# Substitutions in an antibody Fv designed against HicB

The target was the pilus assembly protein HicB from Secundilactobacillus, or possibly one domain of it. The site comprised a short helical stretch, the acidic loop following it, and neighbouring strands and loops.

Target sequence: MTTQDHLGNDIELNLTLDAQLYSRLTAIAADKGLPLNAYIVSVLEQVKVSETFEKRQVIGQQVTGRALAADDLVSVAGIYYRYQLADQRPVDPSAKYVVIAANGNSLTLRQL

Starting heavy-chain and light-chain variable domains: VH: EVQLVESGGGLVQPGGSLRLSCAASGFTLSSYSMHWVRQAPGKGLEWVASIFSLVGRTSYADSVKGRFTISADTSKNTAYLQMNSLRAEDTAVYYCARLQRIRDGSPYFDYWGQGTLVTVSS VL: DIQMTQSPSSLSASVGDRVTITCRASQSIDILLAWYQQKPGKAPKLLIYSASTLQSGVPSRFSGSRSGTDFTLTISSLQPEDFATYYCQQLLSKPLTFGQGTKVEIK

Co-folded model of the target and the binder:
């Protein structure tokens, strides 16, 4: 069973994009270090909230320390983020962490 | 059925190059962290490199950093390890493995390929 | 880097024996440890993940346990097909290091 919600029930959609829009999306995805599909999905997941609102929505969410292991990425609300720890200590996998800040595709986590 | 099939191994002289392939079937490769692990003859397992294609993240062991490049082609559901400036100590069987997680986030390698042999000999 | 010290390097045992293999992590890794079996000429096969959880399809004679940074793989009644080399692996942080392996030989 996958632990990633979008892996288990994904629907394929064919879109026709304006060439200028495609170029902009491609450039932005490259600047963020993301595949184009991942970037487009992240934008679509924000369609009903402002970026400020979406930031506030992730702040306060909790993740397990085990989820921070191995990959140096964390999934919060279906979106993968880079992260840094507020205390700058190594991950404690037995702890829980809370999102205290979001800055682009990076989260700051504090140990609870 | 999940399967991983490595290919591209062979005999190469020091300083040479090889590209290994890890063809995945039964799952979407780009949605998992994929790893290369090698095993020198008669020796233990050594982690080499990883890629998470969905977000374009790569990582390398210090012993191969700058010489090896991991990549993926999502249209072929295949990961690659480009190995340059090969040395005798790179002689090993190279495995690819898939990182899986359970609900609490705990990771592990659930599937491995059969391995492909790289021999670096003058 | 996290060191995994595995012991013994090899052992010989008879069919039916209880076999115990240990790994010690150089720092706390919680339960983020896996055990693999590797038969000659084959890829490693996952036996146990999260220190003590048995992978589907693995016989119940295999078990794993943890005490602090000490981890144990136990085979309760050794079978002829258990001739293999066993490896532990920490999965907390890169490099995702393995123990050096334990070769189990059937007498």
């Amino acid at each position: 069973m996958t632990t990633q919600d979008h892996l288990g029930n994904d629907i394929e959609l064919n879109l026709t994009l304006d060439a200028q829009l495609y170029s902009r999306l491609t450039a932005i995805a490259a600047d963020k270090g993301l595949p184009l599909n991942a970037y487009i999905v992240s934008v679509l997941e924000q369609v009903k909230v402002s970026e400020t609102f979406e930031k506030r929505q992730v702040i306060g969410q909790q993740v397990t320390g085990r989820a921070l292991a191995a990959d140096d990425l964390v999934s919060v609300a279906g979106i993968y983020y880079r992260y840094q720890l507020a205390d700058q200590r190594p991950v404690d996998p037995s702890a829980k962490y809370v999102v205290i800040a979001a800055n682009g595709n990076s989260l700051t986590l504090r140990q609870l | 059925e999940v399967q991983l099939v490595e290919s591209g191994g062979g005999l190469v002289q020091p300083g040479g190059s090889l590209r290994l392939s890890c063809a995945a079937s039964g799952f979407t490769l780009s949605s998992y962290s994929m790893h290369w692990v090698r095993q020198a003859p008669g020796k233990g397992l050594e982690w080499v490199a990883s890629i998470f294609s969905l977000v374009g993240r790569t990582s390398y062991a210090d012993s191969v950093k700058g010489r090896f490049t991991i990549s993926a082609d999502t249209s072929k559901n295949t990961a690659y390890l480009q190995m340059n400036s090969l040395r005798a100590e790179d002689t090993a069987v190279y495995y690819c493995a898939r990182l899986q997680r359970i609900r609490d986030g705990s990771p592990y390698f659930d599937y491995w390929g059969q391995g492909t042999l790289v021999t670096v000999s003058s | 880097d996290i060191q995994m010290t595995q012991s013994p390097s090899s052992l010989s045992a008879s069919v039916g024996d209880r076999v115990t293999i240990t790994c010690r992590a150089s720092q706390s890794i919680d339960i983020l440890l896996a055990w693999y079996q590797q038969k000659p000429g084959k890829a490693p096969k996952l036996l146990i993940y999260s220190a003590s959880t048995l992978q589907s399809g693995v016989p119940s004679r295999f078990s794993g346990s943890r005490s602090g940074t000490d981890f144990t793989l136990t085979i309760s009644s050794l079978q002829p097909e258990d001739f293999a080399t066993y490896y532990c692996q920490q999965l907390l942080s890169k490099p995702l290091t393995f123990g050096q392996g334990t070769k189990v030989e059937i007498k």

Residues are numbered sequentially along each chain, not by an antibody convention. All structures and binding effects were computed, and none was measured. Each mutant was built from and compared with the reference, the best design up to that point.

## Heavy-chain R57Y

Heavy-chain Arg57, in CDR-H2, packed against target Asp72, Leu73 and Arg82, pairing with the aspartate but lying near the like-charged arginine. The R57Y mutant was predicted to be much the weaker binder. It could not be placed reliably on the target; here, losing the salt bridge may have outweighed any relief of repulsion.

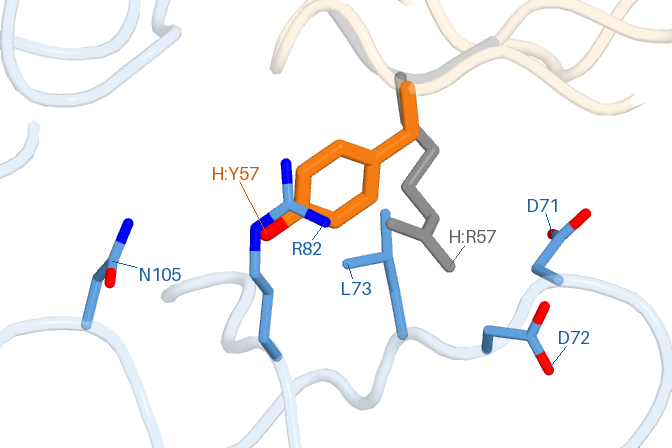
Heavy-chain R57Y overlaid on the reference pose near target Asp72, Leu73 and Arg82, with the old side chain gray, the new one orange and target residues blue. Here and below, any dashes link polar atoms that lie close in one sampled model; the discussion ignores those that don't recur across predictions.

## Heavy-chain H35K

Heavy-chain His35, in CDR-H1, only grazed target Asp71. With H35K, the complex was expected to be far less stable. No dependable pose emerged, so contacts could not explain why a lysine near an aspartate fared poorly.

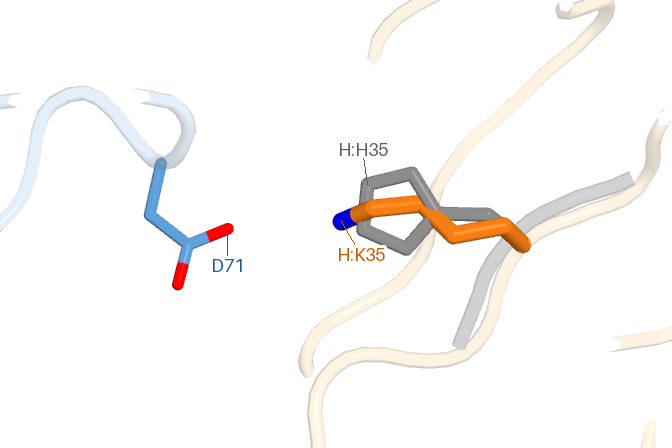
Heavy-chain H35K overlaid on the reference pose beside target Asp71.

## Heavy-chain D104H

Heavy-chain Asp104, in CDR-H3, formed a salt bridge with target Arg66 and a backbone hydrogen bond to Thr64. Our model estimated that D104H greatly diminished binding. The pose became uncertain, plausibly because histidine lacks the negative charge that complements Arg66.

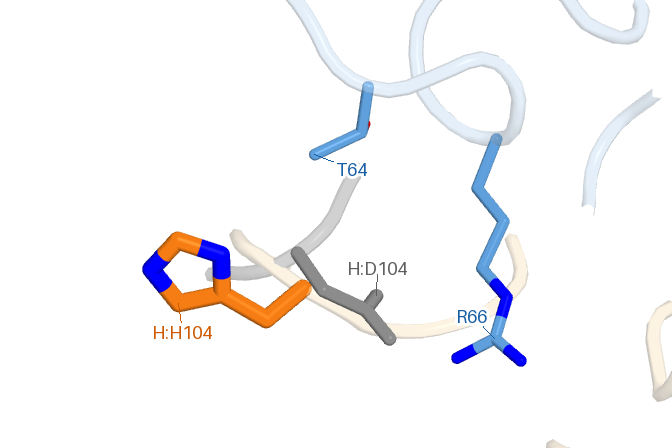
Heavy-chain D104H overlaid on the reference pose near target Thr64 and Arg66.

## Heavy-chain H35K and R57Y

This mutant replaced both heavy-chain His35, at the edge of target Asp71, and Arg57, the partner of target Asp72. Carrying both substitutions, it was predicted to bind far worse than the reference. Its placement was unresolved, and neither change compensated for the other.

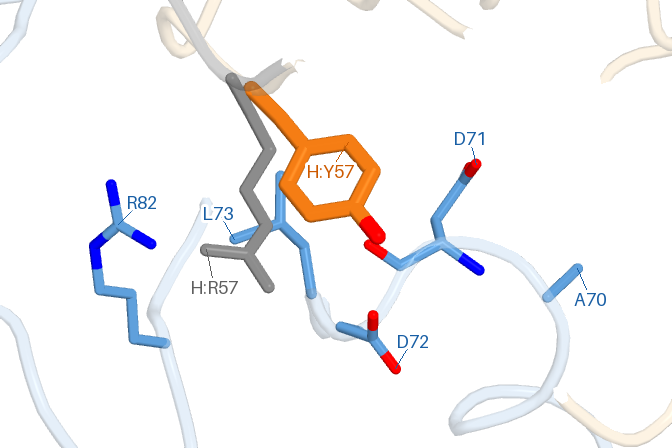
Heavy-chain R57Y overlaid on the reference pose near target Asp72, Leu73 and Arg82.

## Heavy-chain R101F and R103Y

In CDR-H3, heavy-chain Arg101 paired with target Asp71 and hydrogen-bonded to the backbone of Arg66 and Ala69, whereas Arg103 made no lasting contact. Together, R101F and R103Y were computed to be highly detrimental to binding. No reliable complex was obtained. Phenylalanine cannot supply those polar interactions, a likely cause, although neither substitution was tested alone.

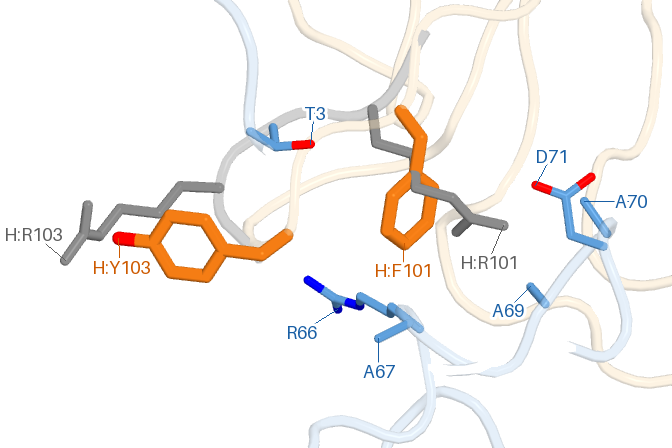
Heavy-chain R101F and R103Y overlaid on the reference pose near target Arg66, Ala69 and Asp71.

## Heavy-chain S33P and R101S

Heavy-chain Ser33, in CDR-H1, hydrogen-bonded to target Asp71, the salt-bridge partner of heavy-chain Arg101. The S33P/R101S mutant was predicted to be a far weaker binder, with no well-defined pose. Proline has no hydroxyl and serine is short and uncharged, so Asp71 probably lost two partners at once; their separate contributions were not resolved.

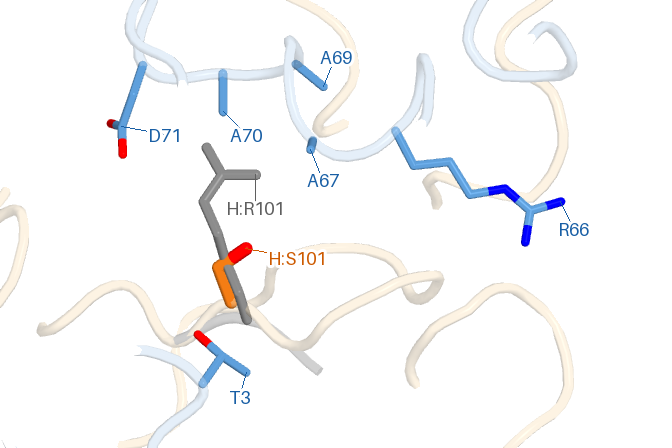
Heavy-chain R101S overlaid on the reference pose near target Arg66, Ala69 and Asp71.

## Heavy-chain G56H and light-chain L92W

Heavy-chain Gly56, in CDR-H2, had no persistent contact. Light-chain Leu92, in CDR-L3, packed against target Pro93 and shared a main-chain hydrogen bond with Ala70. With G56H and L92W, the complex was expected to be less stable. The pose was uncertain, and either larger side chain might have caused crowding.

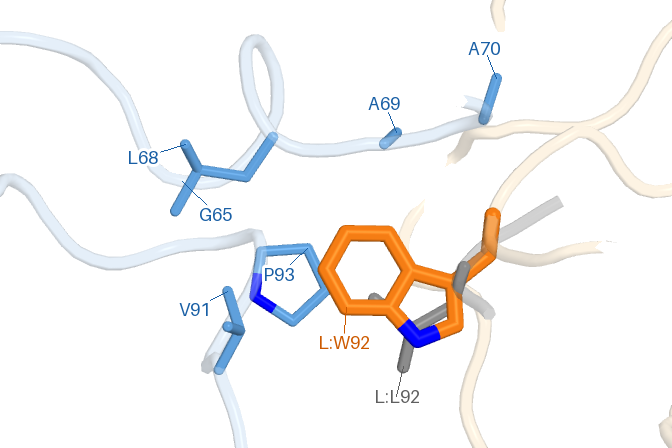
Light-chain L92W near target Ala69, Ala70, Val91 and Pro93.

## Heavy-chain R57Y and I102E

This mutant replaced heavy-chain Arg57, which contacted target Asp72, Leu73 and Arg82, and Ile102, a CDR-H3 residue without steady contacts. Our model estimated that the pair boosted binding, and it became the reference.

Heavy-chain Tyr57 hydrogen-bonded to target Asp72 and packed against Asp72 and Leu73, with no positive charge facing Arg82. Heavy-chain Glu102 formed no lasting contact. Because R57Y alone had fared poorly, the gain required I102E, which may have acted indirectly on the conformation or charge of the arginine-rich CDR-H3.

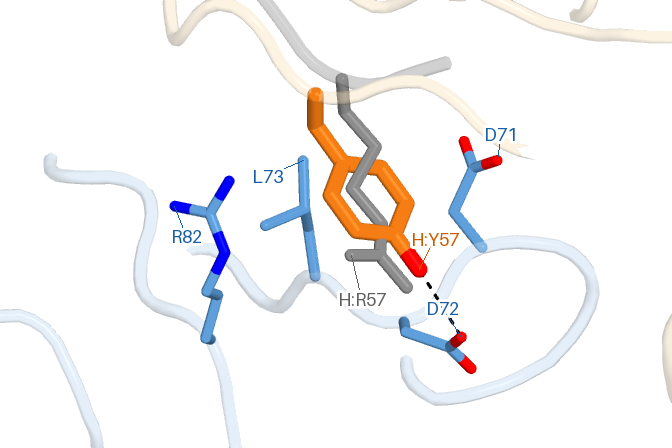
Heavy-chain R57Y near target Asp71, Asp72, Leu73 and Arg82.

## Heavy-chain V55T

Heavy-chain Val55, in CDR-H2, rested against target Leu73. Carrying V55T, the Fv was predicted to bind worse than the reference. Threonine kept the contact, but exchanging a methyl for a hydroxyl probably suited this nonpolar neighbour less well.

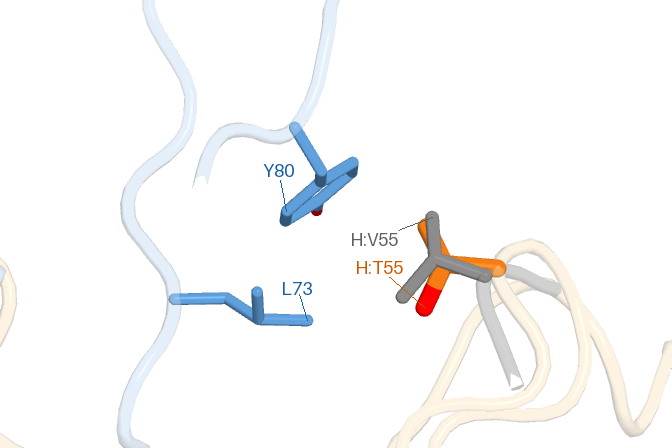
Heavy-chain V55T beside target Leu73 and Tyr80.

## Heavy-chain P107F

Heavy-chain Pro107, in CDR-H3, lay against target Ala69 and Ala70. For binding, P107F was computed to be severely detrimental. No credible pose was found. Phenylalanine may have been too bulky for this close approach, or the loop may have needed the rigidity of proline.

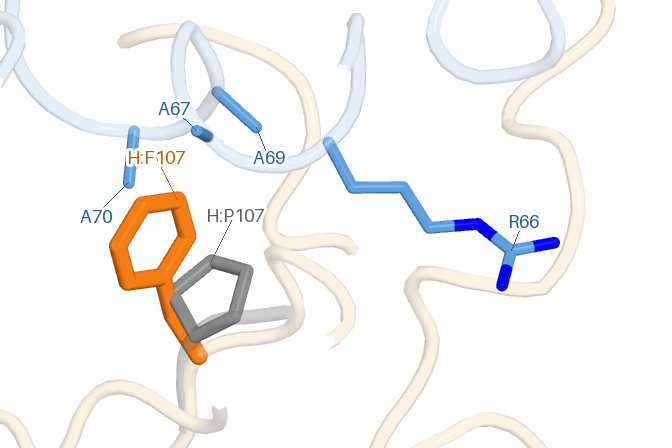
Heavy-chain P107F overlaid on the reference pose near target Ala69 and Ala70.

## Heavy-chain F52N

Heavy-chain Phe52, in CDR-H2, packed against target Leu73 and Tyr80. The F52N mutant was predicted to be neither appreciably stronger nor weaker as a binder, and was not retained. Asparagine touched only Leu73, and heavy-chain Val55 lost its contact with that residue, suggesting that some of this packing was dispensable.

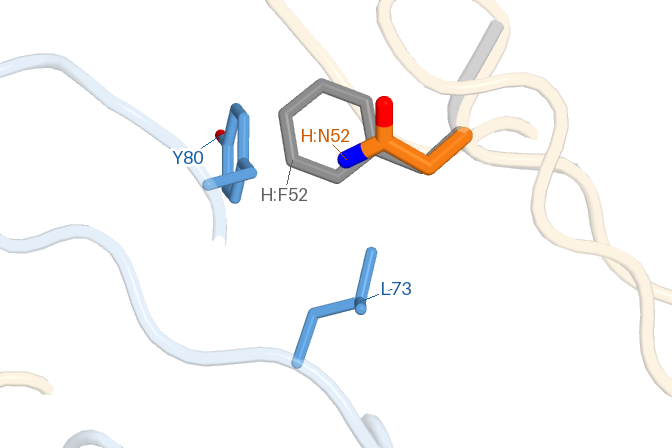
Heavy-chain F52N near target Leu73 and Tyr80, with the reference overlaid on the mutant pose.

## Heavy-chain D104Q

Glutamine replaced heavy-chain Asp104, which engaged target Arg66 and Thr64. With D104Q, the complex was expected to be much less stable. Its geometry could not be established. An amide can form hydrogen bonds but apparently could not stand in for the charged carboxylate.

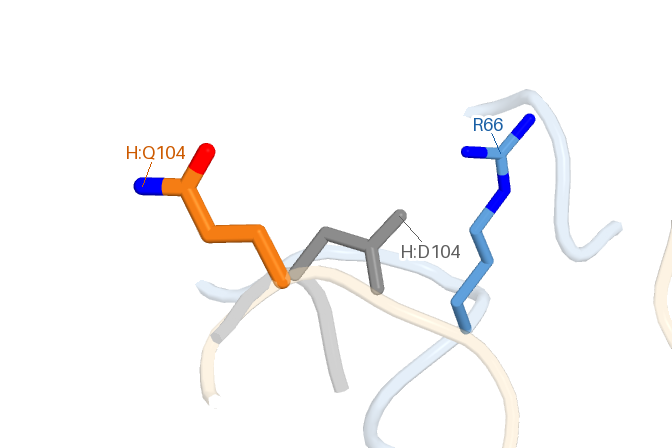
Heavy-chain D104Q overlaid on the reference pose beside target Arg66.

## Heavy-chain F52L

Leucine replaced heavy-chain Phe52, against target Leu73 and Tyr80. Our model estimated that F52L left binding essentially unchanged, and the reference was kept. Leucine contacted only Tyr80, and heavy-chain Val55 again lost Leu73. As with asparagine, the result suggested that an aromatic ring was not required.

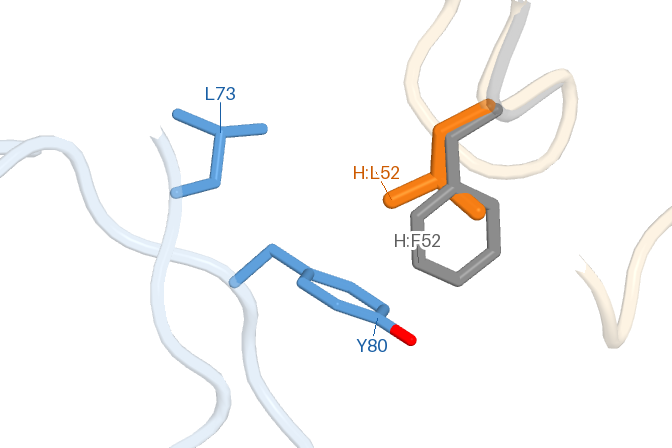
Heavy-chain F52L near target Leu73 and Tyr80, with the reference overlaid on the mutant pose.

## Heavy-chain D104W

Tryptophan replaced heavy-chain Asp104, the salt-bridge partner of target Arg66. Carrying D104W, the Fv was predicted to bind far worse than the reference and had no dependable pose. Histidine, glutamine and tryptophan differ widely in shape but all lack a negative charge, making its loss the simplest common explanation.

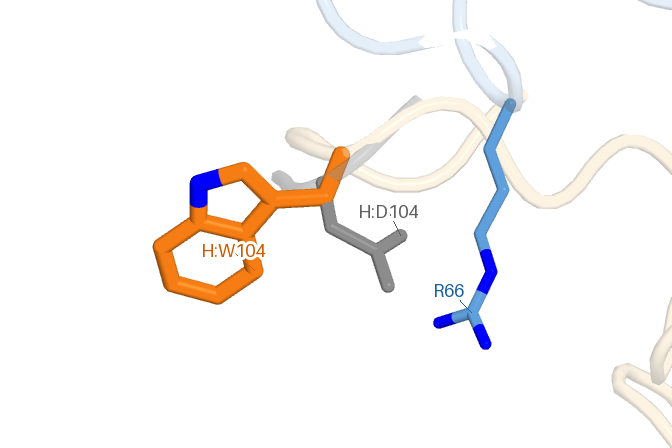
Heavy-chain D104W beside target Arg66.

## Heavy-chain R103D

Heavy-chain Arg103, in CDR-H3, had no steady contact with the target. R103D was computed to be beneficial for binding and was carried forward with R57Y and I102E. The aspartate also made no lasting contact, so the cause was probably indirect. A more acidic loop may have approached target Arg66 more favourably.

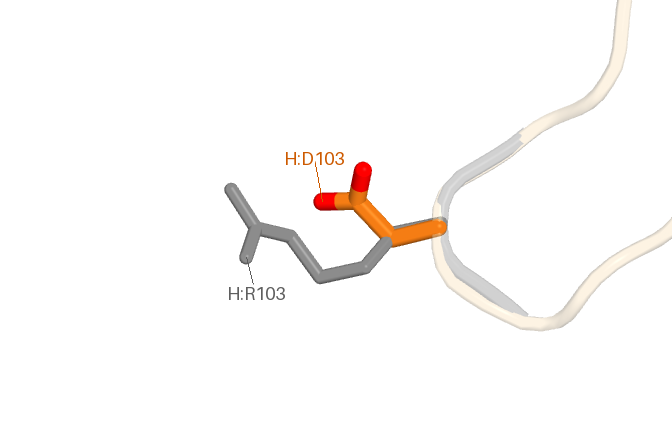
Heavy-chain R103D, with no target residue close enough to be drawn.

## Heavy-chain H35K

Heavy-chain His35, still only marginally touching target Asp71, was changed to lysine in the reference containing R57Y, I102E and R103D. This mutant was predicted to be much the stronger binder and became the reference.

Heavy-chain Lys35 formed a salt bridge with target Asp71, and heavy-chain Gly56 gained a backbone hydrogen bond to target Arg82. H35K had fared poorly both alone and with R57Y, so its benefit evidently depended on I102E, R103D or both. These acidic residues may have offset an excess of positive charge in the binding loops.

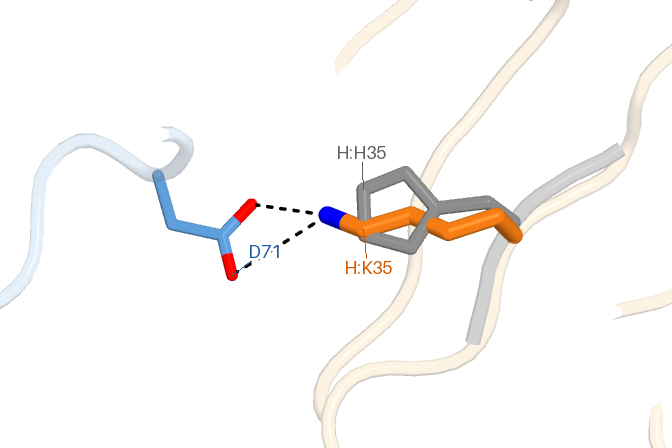
Heavy-chain H35K beside target Asp71.

## Final design and preferences of the site

The best design carried heavy-chain H35K, R57Y, I102E and R103D. It was predicted to bind far better than the starting Fv, through a confidently modelled interface.

Final sequences: VH: EVQLVESGGGLVQPGGSLRLSCAASGFTLSSYSMKWVRQAPGKGLEWVASIFSLVGYTSYADSVKGRFTISADTSKNTAYLQMNSLRAEDTAVYYCARLQREDDGSPYFDYWGQGTLVTVSS VL: DIQMTQSPSSLSASVGDRVTITCRASQSIDILLAWYQQKPGKAPKLLIYSASTLQSGVPSRFSGSRSGTDFTLTISSLQPEDFATYYCQQLLSKPLTFGQGTKVEIK

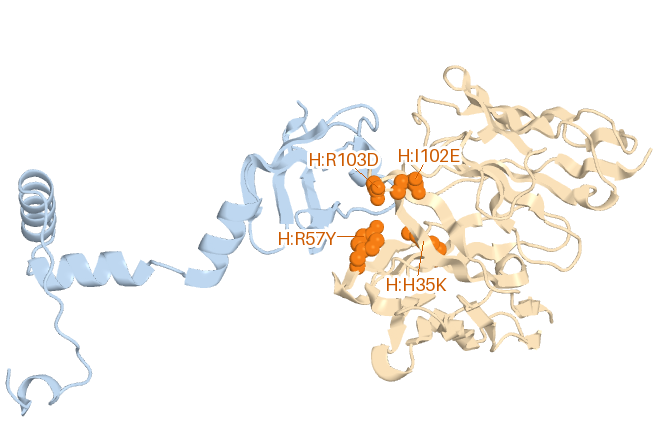
The final complex, with the target pale blue, the Fv pale orange and side chains differing from the start as orange spheres.

The predictions favoured matching the charged groups of the target. Arg66 called for an acidic partner at heavy-chain 104, supported by light-chain Asp30 and by packing from light-chain Ile31 and Leu32. Target Asp71 was served by the hydroxyl of heavy-chain Ser33 and the charge of Lys35, and target Asp72 by heavy-chain Tyr57 and light-chain Lys94. Lys35 and Tyr57 were favoured only alongside a more acidic CDR-H3, whose Glu102 and Asp103 made no steady contacts themselves.

Around these pairs, heavy-chain Arg101 hydrogen-bonded to the target backbone at Ala67 and Ala69, and light-chain Leu91 and Leu92 made main-chain bonds with Ala70. The models preferred compact proline at heavy-chain 107, against target Ala69 and Ala70, and nonpolar valine at heavy-chain 55, against target Leu73; heavy-chain 52 was more permissive. They argued against neutralising heavy-chain Asp104, adding bulk at 107 or polarity at 55 and, on the weaker evidence of paired substitutions, against replacing Arg101.